# Minibinder substitutions against a Carnobacterium minor capsid protein

Target, the minor capsid protein: MDFYESLSKFLTDNLVLTSINDRILFEPSFNNDKDISILDAPSSNDSRYYNTDTTYHLVVQILVKNTNQHTAYQESMQIYQLLDMLPIMKDGKLLTIKSENSSFIFNSSEGYTLPRKIEKTEHDAYIYSMLIKASILIKK

Starting binder, 88 residues: DDEEEAFAREMYKAMKRSPKAREIFHNMLLEYLQRKTGATEGDFTLEDINLLFERDDDEEDLVRMLRDLAGFLLENFSDAELAALVNQ

Modelled complex:
């Protein structure tokens, strides 16, 4: 299942994100002045989904790190607002997150916690952290 | 919007119970895209729609997915077309 990769592509396709160093990371940033990271958060779906295809309720953490605090905040809010009410009709097309390898079908996403600043890290960068809920159907 | 939400729930009920409703829904989206852009492929296949409504049993997830689509359909299709969808 390629949800994190598909989410990363969705963000870069739909937003101008200057806080990306080389690519969106799937691990914390340690040594850079800027990065965007998509990280795991626990999710639970066992009591609801006992068929051959499973709908998962995922919670992901997205971190926006930048030495410019205003940029870190603005880009974190742009990501949050983009993901808060998906899918959405835009210009006659459905804006949704698509699997690159057909491993899942995207149901919806919404904001769970608004971006908030966490402590500055090494290199005097500001980090904004948000949680996003997503619902997806896993193809088996 | 209450109207948008109410219609999304009617769409959910129709598509949950009727494969024909899923076909009608899919064709409405394709027809709109073809008229406006000339496109012949949409964002969902009929197979994907069938998987969602046959295998995902969380009404609130599916209603949330449909909410913006419902508003779009209400604004862009006739009452007769909308009735054909939800009365399946």
């Amino acid at each position: 299942m390629d949800f994190y990769e598909s989410l990363s592509k969705f963000l870069t396709d739909n937003l101008v994100l200057t806080s990306i160093n080389d690519r969106i990371l799937f691990e914390p940033s340690f040594n850079n002045d800027k990065d965007i990271s998509i990280l795991d958060a626990p999710s639970s779906n066992d009591s609801r989904y006992y068929n051959t295809d499973t709908t998962y309720h995922l919670v992901v953490q997205i971190l926006v790190k930048n030495t410019n605090q205003h940029t870190a905040y603005q880009e974190s809010m742009q990501i949050y607002q983009l993901l808060d009410m998906l899918p959405i009709m835009k210009d006659g097309k459905l804006l949704t997150i698509k699997s690159e390898n057909s491993s899942f079908i995207f149901n919806s996403s919404e904001g769970y916690t608004l971006p908030r600043k966490i402590e500055k890290t090494e290199h005097d960068a500001y980090i904004y952290s948000m949680l996003i809920k997503a619902s997806i159907l896993i193809k088996k | 919007d209450d109207e948008e939400e109410a219609f999304a729930r009617e769409m959910y009920k129709a598509m949950k119970r009727s494969p024909k409703a899923r076909e009608i829904f899919h064709n409405m989206l394709l027809e709109y895209l073809q008229r406006k852009t000339g496109a012949t492929e949409g964002d969902f296949t009929l197979e994907d729609i069938n998987l969602l409504f046959e295998r995902d049993d969380d009404e609130e997830d599916l209603v949330r997915m449909l909410r913006d689509l419902a508003g779009f359909l209400l604004e862009n299709f006739s009452d007769a077309e909308l009735a054909a969808l939800v009365n399946q």

The target site combined a nonpolar stretch (P87, I88, M89, L94), a strand surface carrying I105, N107 and L137, and polar groups such as H57 and E110. The binder met it mainly with helices 3 and 4 and the loop preceding helix 3.

All structures and changes in binding described here were computed, not measured. Each mutant was built on and compared with the baseline, the best design up to that point. Residues belong to the binder unless marked as the target's.

## 1. D56T

Loop residue D56 hydrogen-bonded to target N107. With threonine there, predicted binding was far stronger, and the mutant became the baseline.

T56 only grazed target T55 and L137. Elsewhere, K36 reached target G92, while D43 and D68 left target L94 and I88, respectively. Removing a charge near a nonpolar surface may have helped, but the contacts did not explain so large a gain.

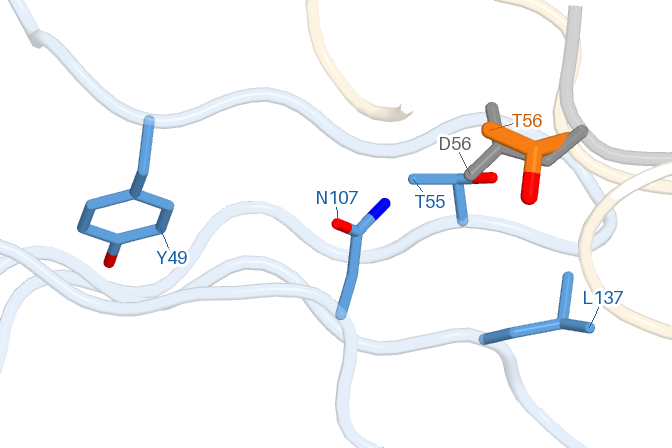
D56T, with the old side chain in gray, the new one in orange, and target Y49, T55, N107 and L137 in blue. Only one of the repeated predictions is pictured each time, with dashes for its possible hydrogen bonds; the text follows the consensus of the predictions, so the two can differ.

## 2. F44M and D61T

Loop residue F44 rested on target L94, and D61 in helix 4 hydrogen-bonded to target H57 and S135. The double mutant scored about level with the baseline and was not kept.

M44 brushed target P87 and L94, and T61 lay against target H57 without either hydrogen bond. Those bonds seemed dispensable, unless the substitutions offset each other.

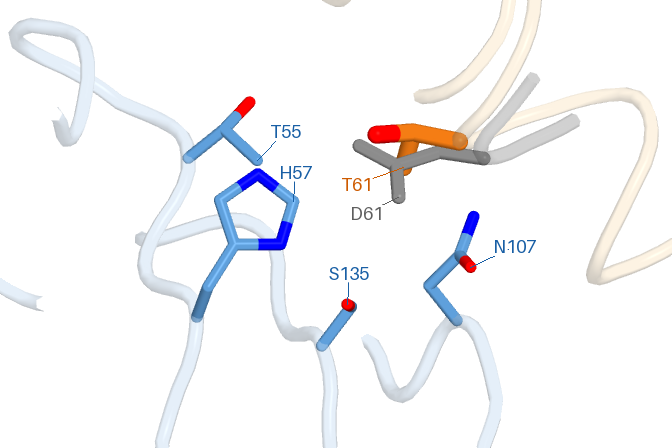
D61T beside target H57, N107 and S135.

## 3. D68K

D68 in helix 4 made only glancing contact with target M85 and P87. The lysine mutant came out far ahead in the prediction and was carried forward.

K68 lay along target L86 and P87 and hydrogen-bonded to the backbone of target D84, L86 and S109. The D43 backbone also bonded to target K98. Lysine probably suited the spot because its long chain delivers a positive hydrogen-bond donor to carbonyl oxygens, which aspartate cannot satisfy.

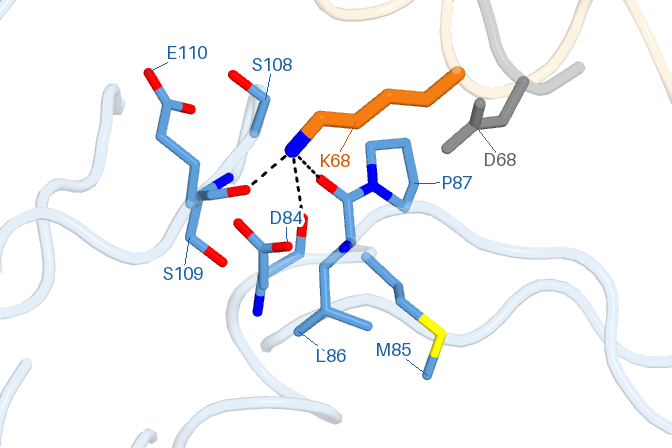
D68K among target D84, L86, P87 and S109.

## 4. F44M

F44, against target L94, was now changed to methionine on its own. Predicted binding was essentially unchanged, and the baseline stood.

M44 still covered target L94, suggesting that a flexible nonpolar chain could stand in for the ring.

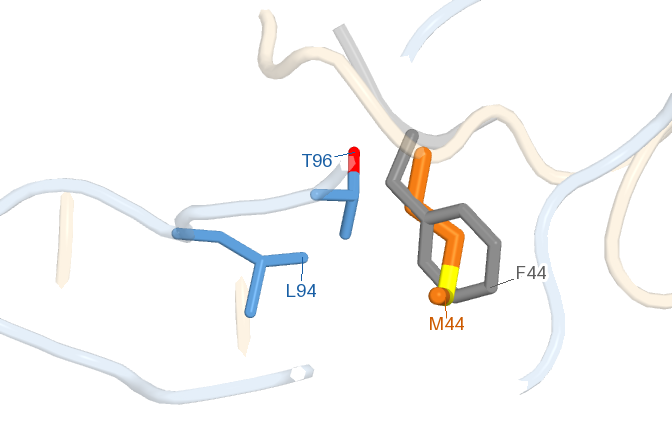
F44M near target L94 and T96.

## 5. R55F

R55 in helix 3 leaned on target L137 and hydrogen-bonded through its backbone to target T54. Phenylalanine scored about the same and was not adopted.

F55 preserved both interactions, so the arginine's charge apparently contributed little.

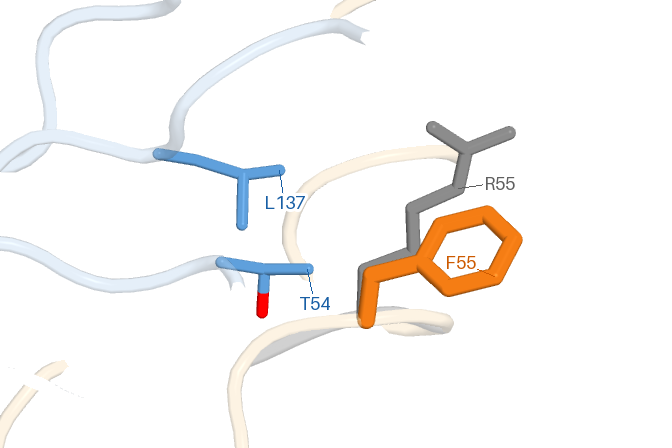
R55F with target T54 and L137.

## 6. F44I and R55P

These substitutions replaced F44, on target L94, and R55, on target T54 and L137. The mutant was expected to be a weaker binder and was dropped.

I44 still met target L94, but P55 had no lasting target contact, and the backbone bond to target T54 was gone. Proline, which restricts the backbone and lacks an amide hydrogen, was the likelier cause, although neither substitution was tested alone.

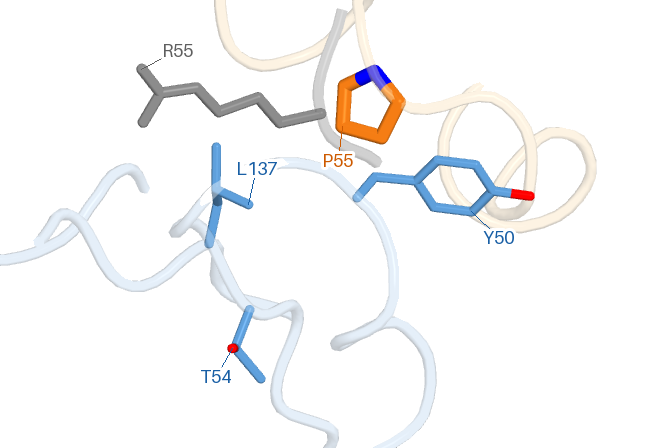
R55P alongside target Y50, T54 and L137.

## 7. D61S and M65D

In helix 4, D61 hydrogen-bonded to target H57 and, through its backbone, to target N107, while M65 lay against target P87 and N107. This pair scored far below the baseline and was discarded.

The binder could not be placed reliably, so no new contacts could be read. Since position 61 had accepted threonine, the likelier problem was a carboxylate in methionine's partly nonpolar niche. A cost from serine could not be excluded.

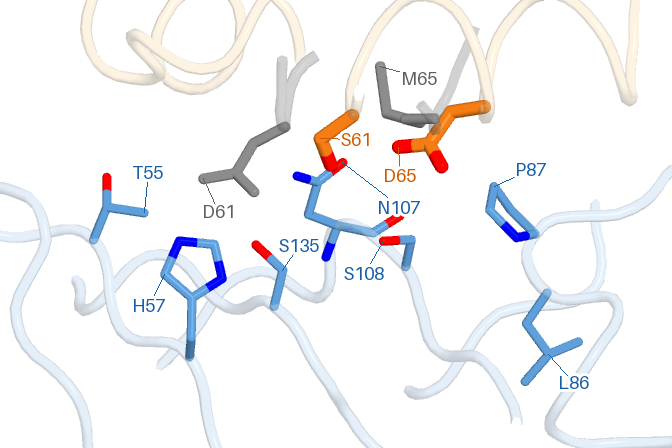
M65D and D61S with target H57, P87, N107 and S135.

## 8. D57S

Loop residue D57 formed a hydrogen bond with target T52. Serine made no appreciable difference to predicted binding, and aspartate stayed.

S57 had no persistent partner on the target. The lost bond was probably worth little, as is common when water can replace a polar contact.

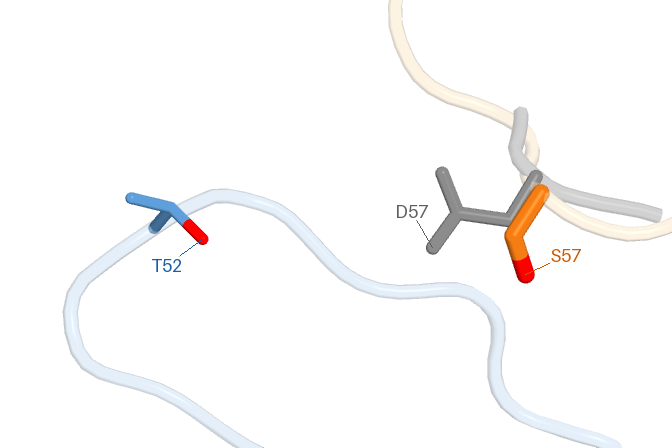
D57S and target T52.

## 9. K36Y

K36 in helix 2 sat against target G92. The tyrosine mutant came out roughly even in the prediction and was not retained.

Y36 spanned target D91 and G92. Covering more of this loop brought no evident benefit, perhaps because those residues offer a ring little nonpolar surface.

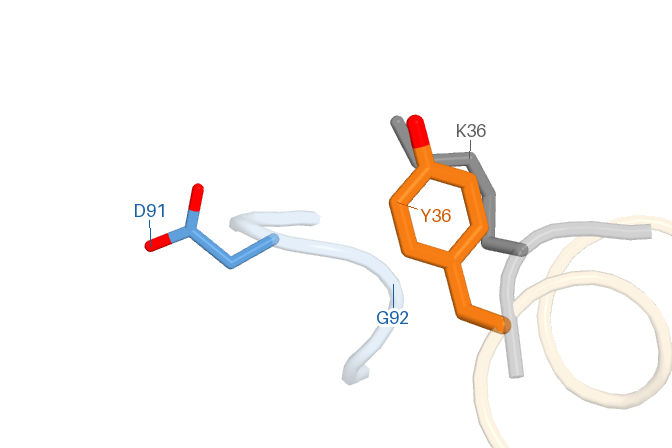
K36Y next to target D91 and G92.

## 10. D48I and D61T

D48 in helix 3 touched target I105, and D61 bonded to target H57 and N107. With both replaced, predicted binding was weaker, so the baseline remained.

I48 only skimmed target I105, T61 touched target H57 and N107 without hydrogen bonds, and R55 lost its backbone bond to target T54. The tolerance of D61T in mutant 2 pointed toward D48I, though that was on an earlier baseline. Aspartate may suit position 48 because it can pair with target K139, as it did in some models.

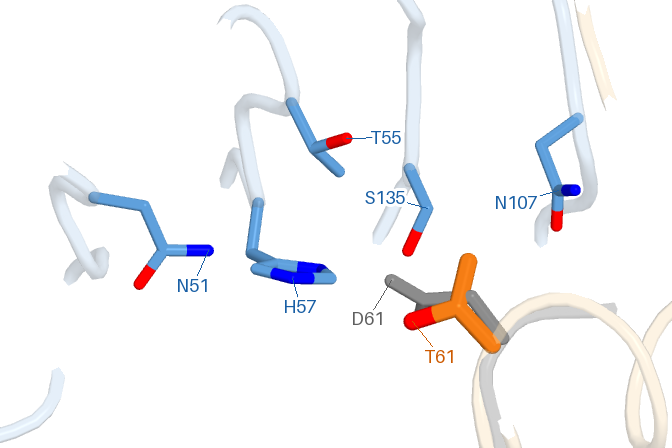
D61T near target T55, H57, N107 and S135.

## 11. R55G

Glycine removed the R55 side chain that rested on target L137. The mutant was comparable to the baseline by the score and was not taken forward.

G55 lost that packing but kept the backbone bond to target T54. Together with the phenylalanine and proline results, this suggested that the backbone mattered more here than the side chain.

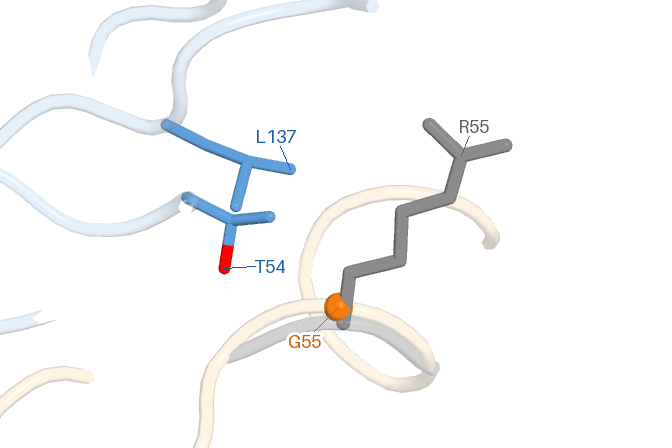
R55G beside target T54 and L137.

## 12. L62F

L62 in helix 4 had only marginal contact with target N107. Phenylalanine came out far behind in the prediction, and leucine was kept.

F62 likewise hardly reached target N107. Neighboring D61 traded its hydrogen bond to target H57 for bonds to target N107 and S135, and D48 paired with target K139. These contacts did not account for the drop. The larger ring may have disturbed the binder's own packing.

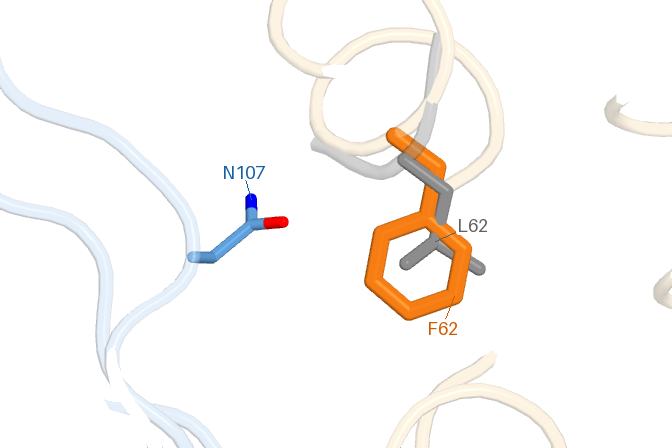
L62F with target N107.

## 13. L33A and G42L

L33 in helix 2 lay against target K93, while loop residue G42 had no consistent target contact. The double mutant was expected to be a stronger binder and became the baseline.

A33 just grazed target G92, and L42 settled onto target L94. L29 reached target M89, T37 met target G92, and D43 exchanged its backbone bond to target K98 for a salt bridge. Meanwhile L69 left target L94, and K68 lost its bond to target L86. New nonpolar packing from L42 was a plausible reason, but the two substitutions were not separated.

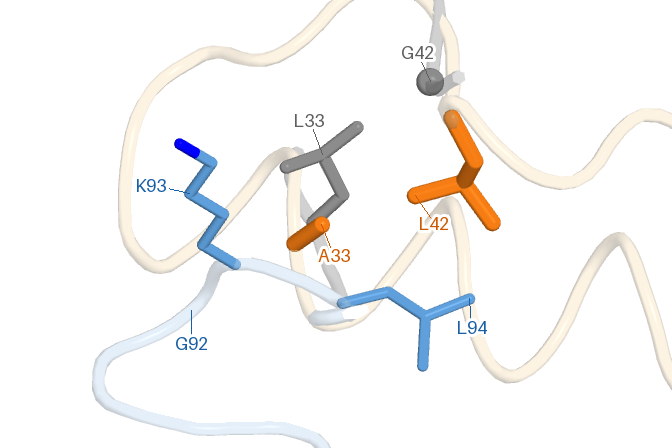
L33A and G42L around target G92, K93 and L94.

## 14. L29M and K36H

In helix 2, L29 contacted target M89 and K36 contacted target G92. Predicted binding hardly moved, and neither substitution was kept.

M29 reached both target M89 and L94, H36 drew back from target G92, and K68 regained its bond to target L86. These shifts were presumably minor or cancelled out.

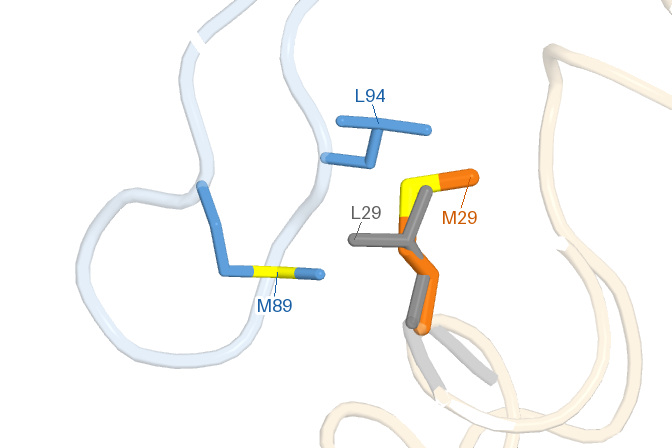
L29M near target M89 and L94.

## 15. F44L

F44, which shared target L94 with L42, was changed to leucine. The mutant scored on a par with the baseline, which was retained.

L44 held the same contact and no others changed, again suggesting that nonpolar character mattered more than aromaticity.

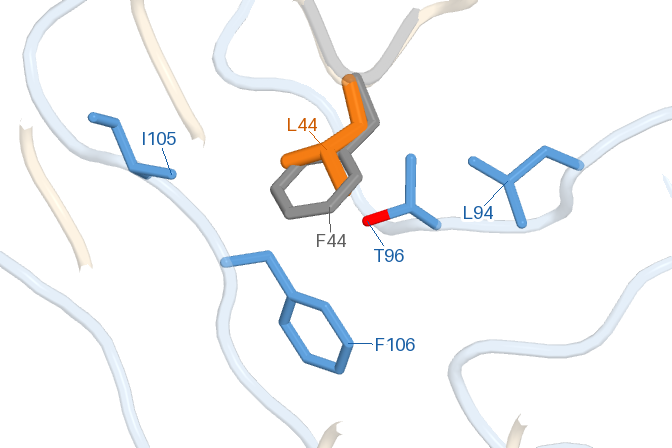
F44L among target L94, T96, I105 and F106.

## 16. L69F

L69 in helix 4 sat on target P87 and I88. Phenylalanine left predicted binding about where it was and was not adopted.

F69 touched target P87 and L94, with extra packing from R64 on target E110 and from K68 on target M85 and E110. There appeared to be room for a ring, but it largely swapped one nonpolar contact for another.

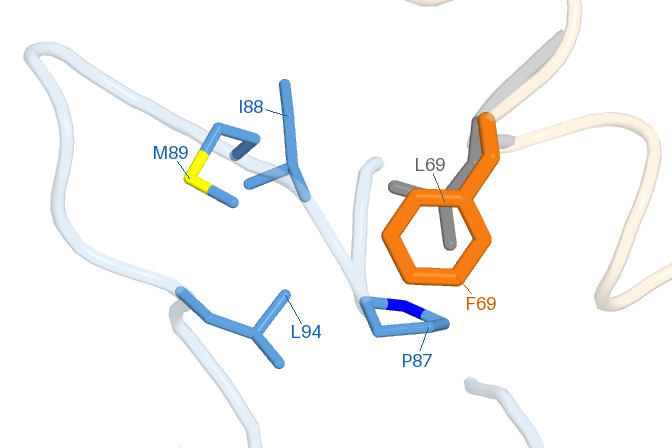
L69F beside target P87, I88, M89 and L94.

## 17. T37N and F44M

T37 in helix 2 met target G92, and F44 met target L94. The pair roughly tied with the baseline in the prediction and was set aside.

N37 and M44 kept those same partners, consistent with both positions being permissive.

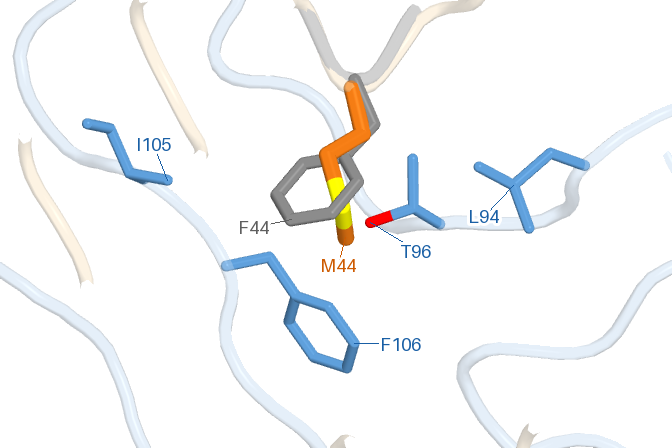
F44M with target L94, T96, I105 and F106.

## The resulting design and what the predictions favor

The best design carried L33A, G42L, D56T and D68K. Its predicted binding was far stronger than that of the start, and its interface was modelled with confidence.

Final sequence: DDEEEAFAREMYKAMKRSPKAREIFHNMLLEYAQRKTGATELDFTLEDINLLFERTDDEEDLVRMLRKLAGFLLENFSDAELAALVNQ

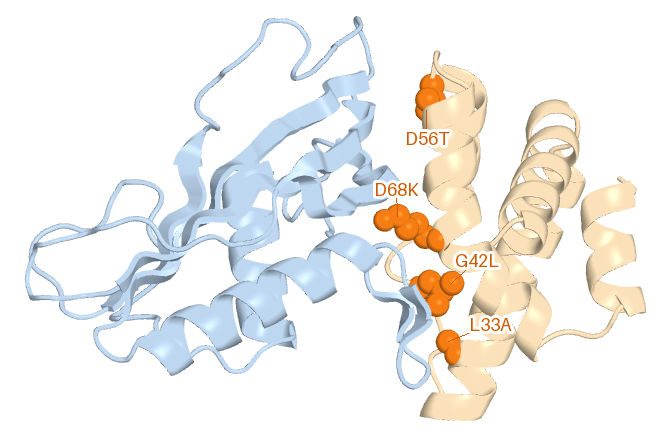
The final complex, with the target in pale blue, the binder in pale orange, and side chains that differ from the start as orange spheres.

The predictions most clearly favor lysine over aspartate at binder position 68, facing the backbone carbonyls around target D84 and S109, and threonine over aspartate at 56.

The favored design covers the target's nonpolar groups with nonpolar side chains: M65 and L69 on target P87, L29 and F72 on target M89, and L42 (introduced with A33) and F44 on target L94. L51 and L52 cover target I105, though they and F72 were never varied. Position 44 accepts methionine or leucine, and 55 seems flexible provided its backbone still bonds to target T54. The changes tried at 36, 37 and 57 offered no predicted gain.

The predictions disfavor phenylalanine at 62. On the less certain evidence of double mutants, they also argue against aspartate at 65, proline at 55 and isoleucine at 48.